Mutating a nanobody against a Roseitalea DUF2285 domain-containing protein

Target, the DUF2285 domain-containing protein from Roseitalea (possibly a single domain of it): MRAYRDLAPTDEMLTGYDRRCFKLYIMLIDADDAGVPWDDSYPHLFDEPIGAHRQQAERRHRSHLHRARWMTAAGYRQLL

Starting nanobody, numbered sequentially along the chain: EVQLLESGGGLVQPGGSLRLSCAASGRTDDIFLMAWFRQAPGKERELVSEIIRNRNIKYADSVKGRFTISRDNSKNTLYLQMNSLKPEDTAVYYCNAVVFEDLSLYEYWGQGTLVTVSS

Modelled complex:
């Protein structure tokens, strides 16, 4: 799996990175809505063990989940 | 490809209820969202309600509290329960599905089902 950025975009416009992350964003939302703790889902979602960099993994997860929520609430309209 | 077939429209008195159905067939695994739109005579098509995957639901202000959208994933069927109908709800109601594929979103539309609310 391709490496993910440390932080998801915060741009007002949906980016090329967001397009490539679309399925990740959906899976993040599905897991969060199901009540799965971030550290249980992270290795599968990001195809990366948490390892010694737990703080960075948590930041990456939180940032991408925040972006995913924006994408499903509003941002997807820019792809239409 | 996704095909959408609406049913359940008809004539109903003010205050009545109808339940619309939209059966989705074809490549339905990648449906990102489904929605109901409506178009009244002489008006622009407008969003009535949409549902995104895990129950991210939106309603137009004019239908909140009266309409309920739901989706049965096992049957690939979208529903719109319409209660307390008003003459202003008279319109052709369209089912819409959006699929994410190849880094893009593709829209599919049904042919529509007529809802008439009149005395």
């Amino acid at each position: 799996m391709r490496a993910y950025r440390d932080l998801a975009p915060t741009d007002e416009m949906l980016t090329g990175y967001d397009r490539r992350c679309f399925k990740l964003y959906i899976m993040l939302i599905d897991a969060d809505d199901a009540g799965v703790p971030w550290d249980d889902s992270y290795p599968h979602l990001f195809d990366e063990p948490i390892g010694a960099h737990r703080q960075q993994a948590e930041r990456r997860h939180r940032s991408h989940l925040h972006r995913a929520r924006w994408m499903t609430a509003a941002g997807y309209r820019q792809l239409l | 490809e996704v095909q959408l077939l609406e049913s359940g429209g008809g004539l109903v008195q003010p205050g009545g209820s109808l339940r619309l159905s939209c059966a989705a067939s074809g490549r339905t695994d990648d449906i990102f969202l489904m929605a109901w739109f409506r178009q009244a005579p002489g008006k622009e098509r407008e969003l009535v309600s949409e549902i995104i995957r895990n129950r991210n639901i939106k309603y137009a202000d004019s239908v909140k509290g009266r309409f309920t959208i739901s989706r049965d994933n096992s049957k690939n069927t979208l529903y719109l329960q319409m209660n307390s109908l008003k003459p202003e709800d008279t319109a052709v109601y369209y089912c819409n599905a959006v699929v994410f594929e190849d880094l893009s979103l593709y829209e599919y539309w049904g042919q529509g089902t007529l809802v008439t609310v009149s005395s």

Every structure and outcome below reflects how a prediction model saw the interface, and none was measured in a laboratory.

1. S104D, in the nanobody's CDR3, left the modelled interface about as good as before. S104 had only grazed target R19, whereas the aspartate formed a salt bridge with it. A charge pair at the edge of a site may earn little more than it costs to pull both groups out of water. The starting nanobody remained the working design.

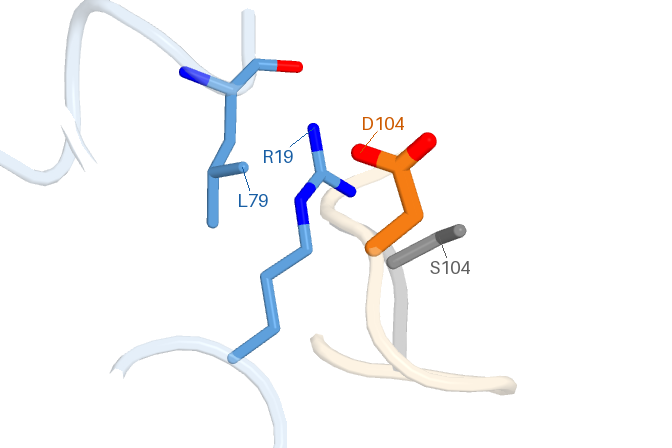
S104D near target R19 and L79, with the old side chain in gray, the new one in orange and target residues in blue. In every panel, a dashed line is a polar contact in that particular model; the discussion ignores those that don't recur across predictions.

2. With L103Y, also in CDR3, the predicted stability of the complex was essentially unchanged. Leucine and tyrosine both packed against target R20 and made a backbone hydrogen bond to target R19. Such a bond needs no particular side chain, and the ring found no new partner. The mutation was not kept.

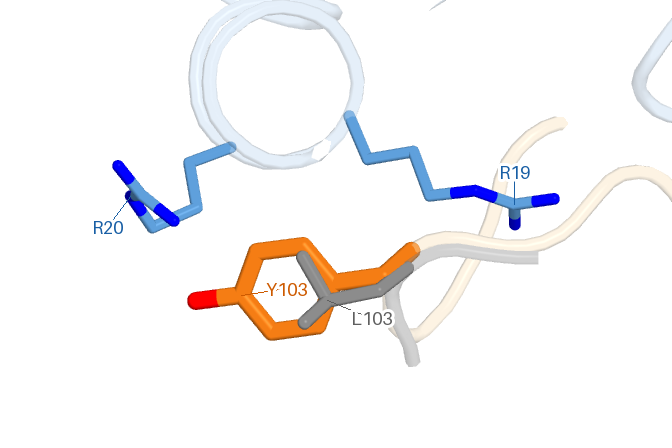
L103Y beside target R19 and R20.

3. V98L+E107R improved the modelled interface greatly. In CDR3, V98 had scarcely reached target L80, but the longer leucine packed against both Y76 and L80, while position 107 largely withdrew from L80. Elsewhere, nanobody D30 gained a salt bridge to target K23 and nanobody L103 packed on target R19, although nanobody E50 and K58 lost hydrogen bonds to target Y76 and A73, respectively. Better hydrophobic coverage is a plausible explanation, but neither mutation can be credited alone. This mutant became the working design.

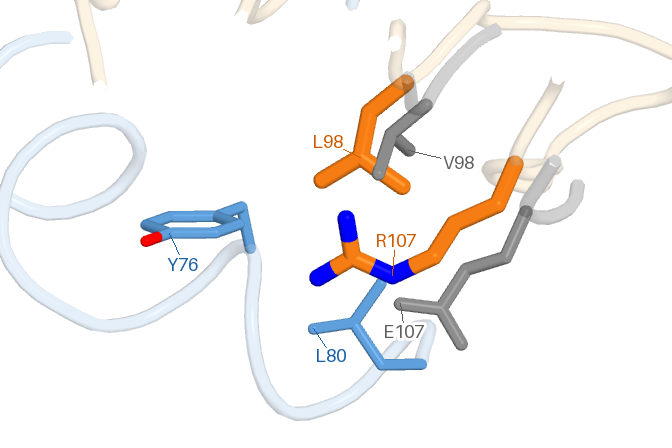
V98L+E107R with target Y76 and L80.

4. L98F+L105N was predicted to destabilize the complex severely. L105 in CDR3 had lain against target F22, Y76, L79 and L80, whereas asparagine made only a hydrogen bond to the L79 backbone. F98 packed on L79 and L80 but no longer on Y76. Nanobody F100 also lost target K23, and L103 lost its backbone bond to target R19. A polar amide may suit this greasy patch poorly, though the ring could share the blame. Both mutations were discarded.

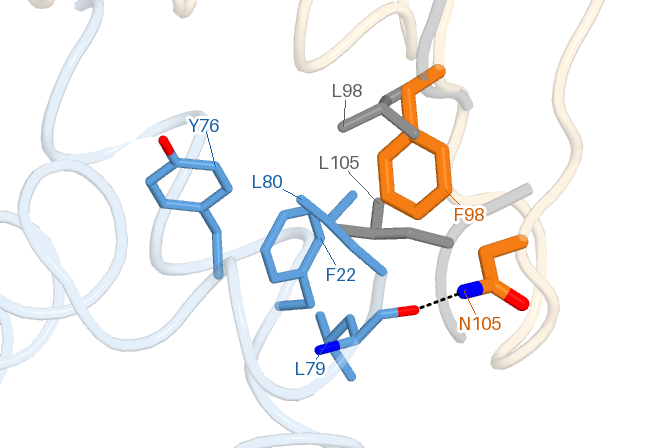
L98F+L105N among target F22, Y76, L79 and L80.

5. After R27Y+F32H, both in CDR1, the modelled interface deteriorated sharply. Position 27 had no steady target contact with either side chain. F32 had packed against target F22, I26, T72 and Y76; histidine lost I26 while adding a hydrogen bond to the T72 backbone, and nanobody I52 lost T72. The smaller, more polar ring was the likelier cause, although an indirect effect of R27Y on the loop could not be excluded. The working design stayed as it was.

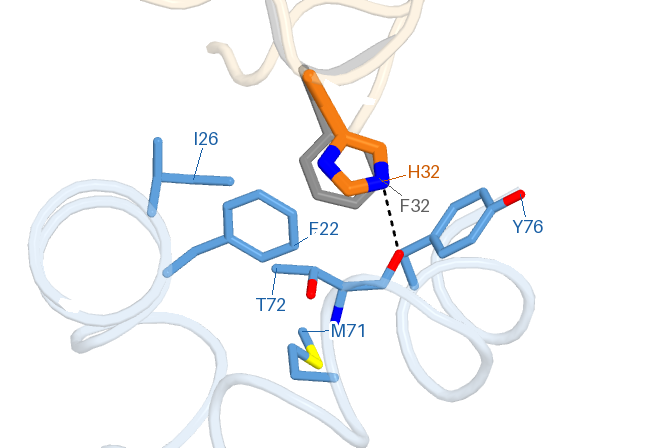
F32H with target F22, I26, M71, T72 and Y76.

6. F32D+F100Y brought a large predicted destabilization, and the model could no longer place the nanobody with confidence. Previously, F32 had covered target F22, I26, T72 and Y76, and F100 in CDR3 had rested on F22 and K23. Burying a carboxylate against a mostly nonpolar surface is costly, which may explain the result, but the added hydroxyl at 100 was not tested separately. Neither mutation was retained.

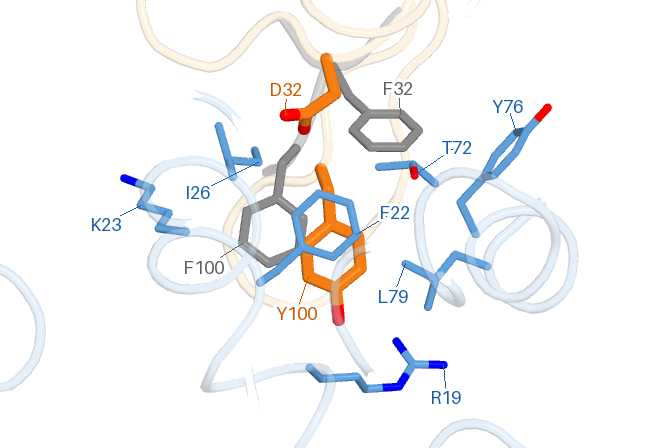
F32D+F100Y laid onto the working design's pose, near target F22, K23, I26, T72 and Y76.

7. The modelled interface deteriorated with I52V+S104G. I52 in CDR2 had packed on target T72 and Y76, and valine, one carbon shorter, reached only T72. Glycine gave up the faint contacts of S104 with target R19 and L79. Lost packing on Y76 or a more flexible CDR3 could each have contributed, and a new salt bridge from nanobody E50 to target R77 did not compensate. The mutant was set aside.

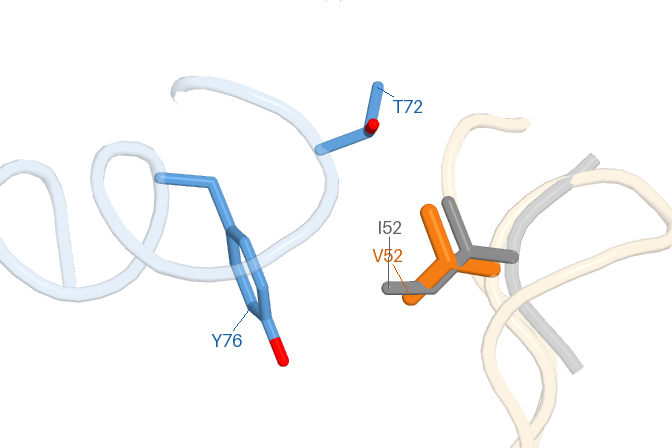
I52V next to target T72 and Y76.

8. R53Y+L105R was predicted to destabilize the complex greatly, leaving no reliable docked arrangement. R53 in CDR2 had done two jobs, packing against target I26 and forming a salt bridge with target D30, and tyrosine cannot supply that charge. L105R put a positive charge where leucine had met target F22, Y76, L79 and L80. Either mutation could have been damaging, and both were dropped.

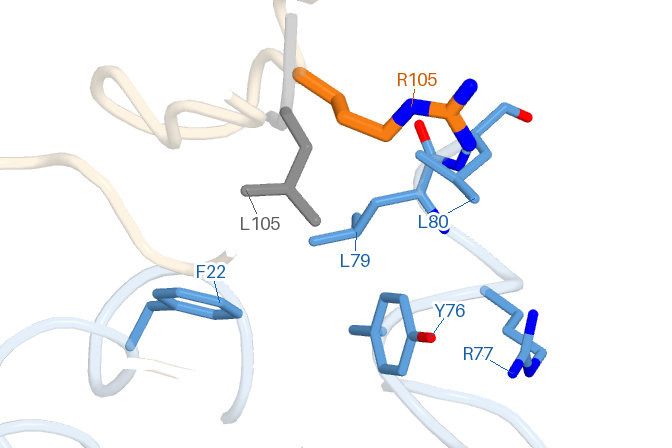
L105R laid onto the working design's pose, with target F22, Y76, R77, L79 and L80.

9. L33R+E50V made the modelled interface deteriorate severely, and the binding mode became uncertain. L33 in CDR1 had packed on target Y76, while E50 in CDR2 had only brushed Y76 and R77. The pair replaced a nonpolar contact with a long cation and removed an acid near target R77, so unfavorable charge is a reasonable suspicion. The working design was unchanged.

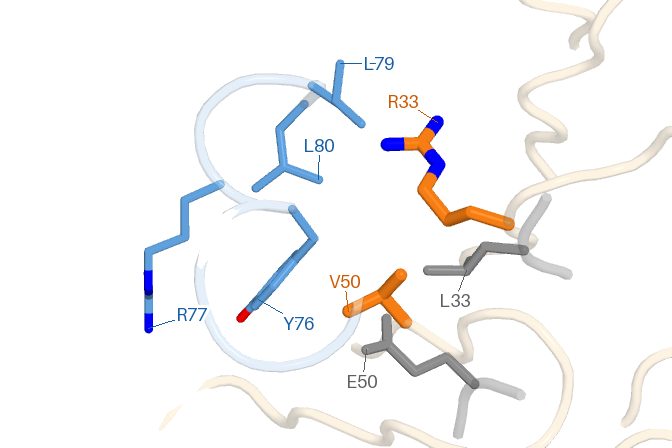
L33R+E50V near target Y76, R77, L79 and L80.

10. L103V+L105A was predicted to stabilize the complex. V103 kept the backbone bond and packing with target R19 and added R20. A105 touched only L79, giving up target F22, Y76 and L80. Nanobody E50 now packed on Y76 and hydrogen-bonded to it, F32 exchanged target F22 and I26 for M71, and L98 loosened from L80. Smaller nonpolar side chains in CDR3 may have let the nanobody settle differently, though the contacts alone do not clearly explain the gain. Both mutations entered the working design.

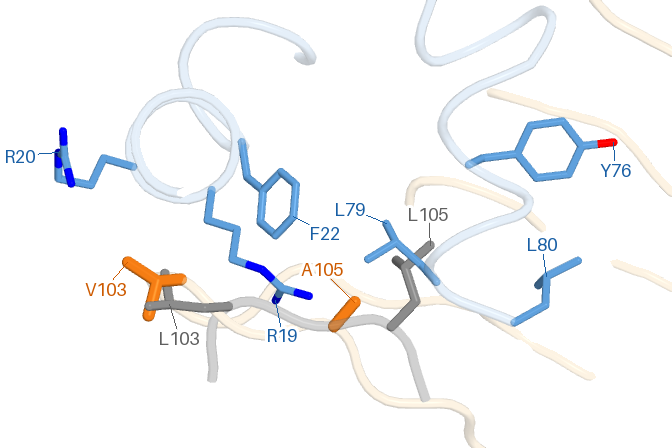
L103V+L105A with target R19, R20, F22, Y76, L79 and L80.

11. With R53K+R55Y in CDR2, the modelled interface deteriorated greatly. R53 had packed on target I26 and I29 and paired with target D30, but lysine kept only I26. R55 had formed a salt bridge with target D33, despite lying near target R69; tyrosine instead packed on I29 and hydrogen-bonded to D30. Nanobody V103 also lost its hold on target R19. Losing both salt bridges to the acidic patch probably outweighed the new neutral contacts, and the mutant was not kept.

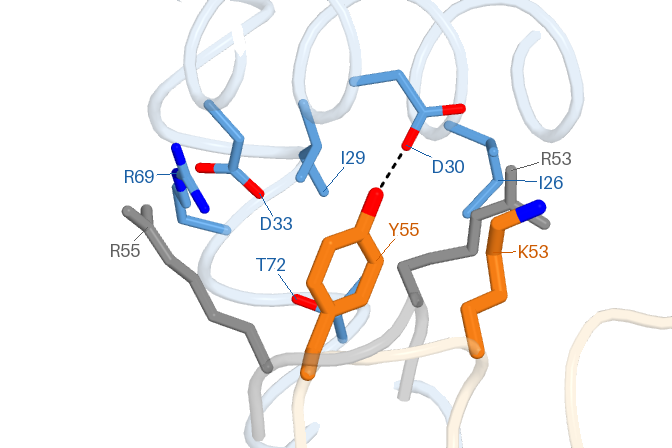
R53K+R55Y with target I26, I29, D30, D33, R69 and T72.

12. L98R alone caused a large predicted destabilization, with no dependable placement of the nanobody. By this stage L98 made only light contact with target L79 and L80, yet its identity clearly mattered. A long, charged side chain probably could not be accommodated beside those leucines, or it disturbed CDR3 itself. Leucine was retained.

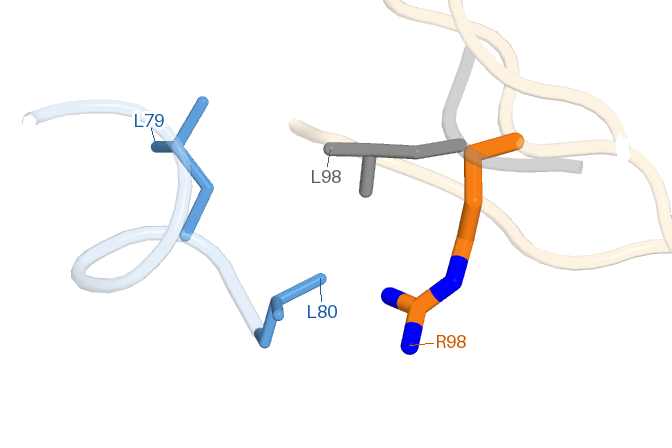
L98R beside target L79 and L80.

13. F32W+L33F led to a sharp deterioration of the modelled interface. Tryptophan kept the contacts of F32 with target M71 and T72 and added Y25, I26 and I29, but it left Y76. F33 also left Y76, packing on target L80 instead, and nanobody E50 paired with target R77. The bulkier CDR1 thus touched more of the target while abandoning Y76, which suggests that where a side chain packs matters more than how widely. Neither mutation was carried forward.

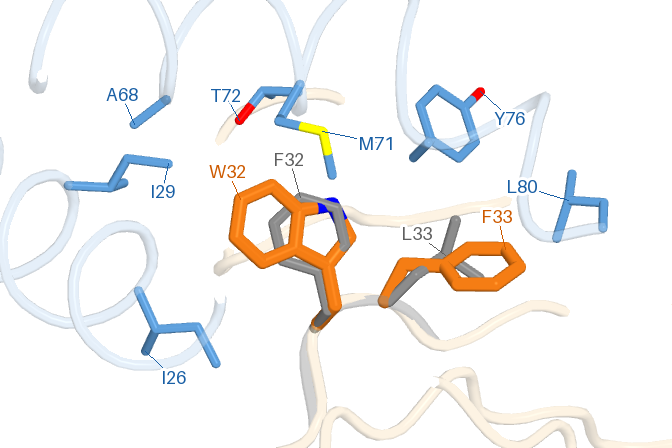
F32W+L33F among target I26, I29, M71, T72, Y76 and L80.

14. L33V+R53E was predicted to destabilize the complex severely, and the model settled on no convincing arrangement. L33 had packed on target Y76, which a shorter valine might not reach. R53 had lain along target I26 and I29 and paired with target D30, so glutamate would turn an attraction into a repulsion. The charge reversal was the more obvious suspect, but it was not isolated. The mutant was discarded.

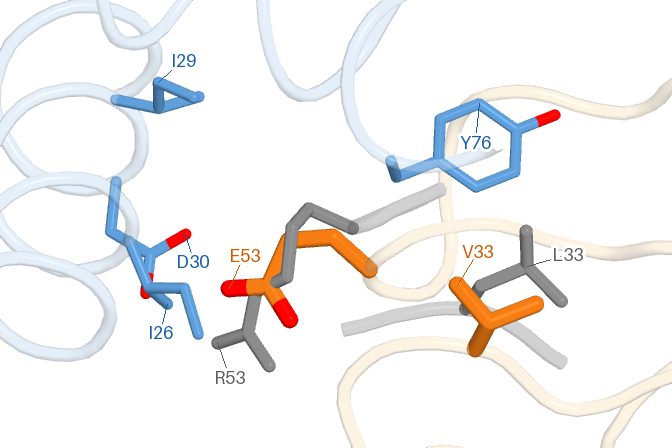
L33V+R53E near target I26, I29, D30 and Y76.

15. L98F, this time on its own, made the modelled interface deteriorate. Phenylalanine packed against target L79 and L80, which leucine had only skimmed, and nanobody F100 gained contact with target M71. These added contacts do not explain the decline; the rigid ring may have crowded its surroundings. The working design kept L98.

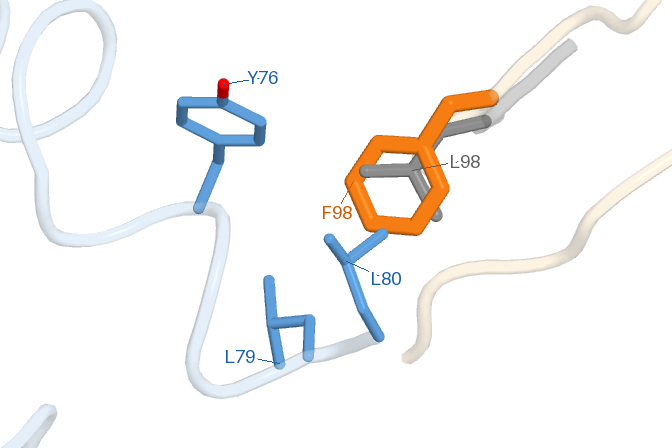
L98F with target Y76, L79 and L80.

16. N54R, in CDR2, was predicted to stabilize the complex. Asparagine had made no steady target contact, and arginine only just reached target D33. Its neighbor R55, however, gained a hydrogen bond to the D33 backbone. Extra positive charge near the acidic patch, or a small adjustment of the loop, could account for the benefit. The mutation was kept.

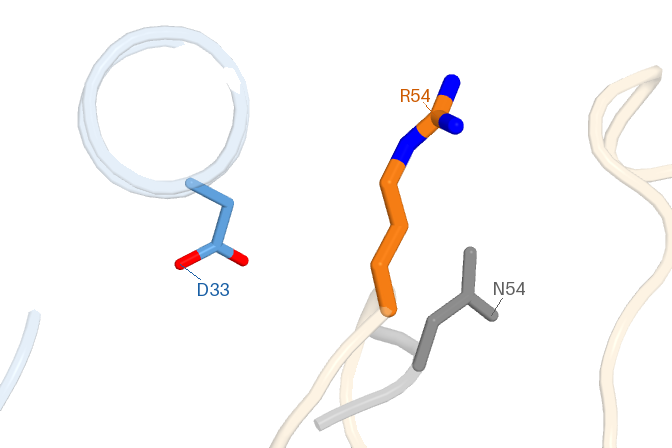
N54R near target D33.

The best design overall carried N54R+V98L+L103V+L105A+E107R. Its modelled interface was confidently predicted and greatly improved over the start.

Final nanobody: EVQLLESGGGLVQPGGSLRLSCAASGRTDDIFLMAWFRQAPGKERELVSEIIRRRNIKYADSVKGRFTISRDNSKNTLYLQMNSLKPEDTAVYYCNALVFEDVSAYRYWGQGTLVTVSS

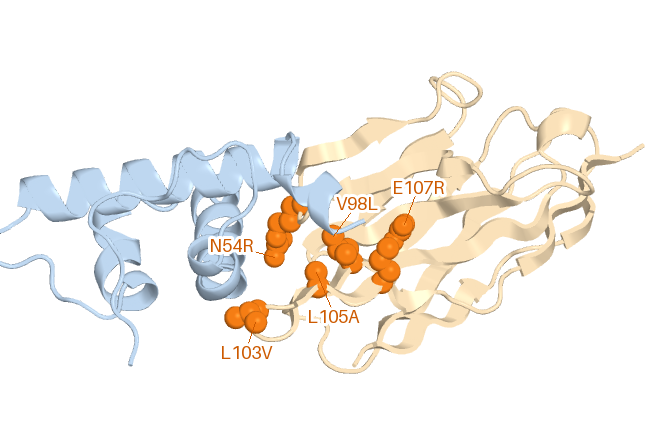
The whole final complex, with the target in pale blue, the nanobody in pale orange and side chains that differ from the start as orange spheres.

The predictions favored close, moderately sized packing around target T72 and Y76. Nanobody F32 and I52 covered both, L33 packed on Y76, and E50 and K58 hydrogen-bonded to it. Mutants with polar or larger residues at 32 and 33, or shorter ones at 33 and 52, fared worse, though each carried a second mutation.

At target D30 and D33, the predictions favored arginines in CDR2. R53 combined a salt bridge with packing on target I26 and I29, R55 paired with D33, and R54 helped despite little direct contact. On the nanobody's CDR1, D30 paired with target K23.

In CDR3, the favored combination was F100 against target F22, I26 and L79, leucine at 98, and small nonpolar residues at 103 and 105, with the backbone of 103 bonded to target R19 and R107 resting on target L80. The predictions argued against arginine or phenylalanine at 98 and, less directly, against polar side chains at 105 or removing the CDR2 arginines. An extra contact or salt bridge was not in itself enough to improve the modelled interface.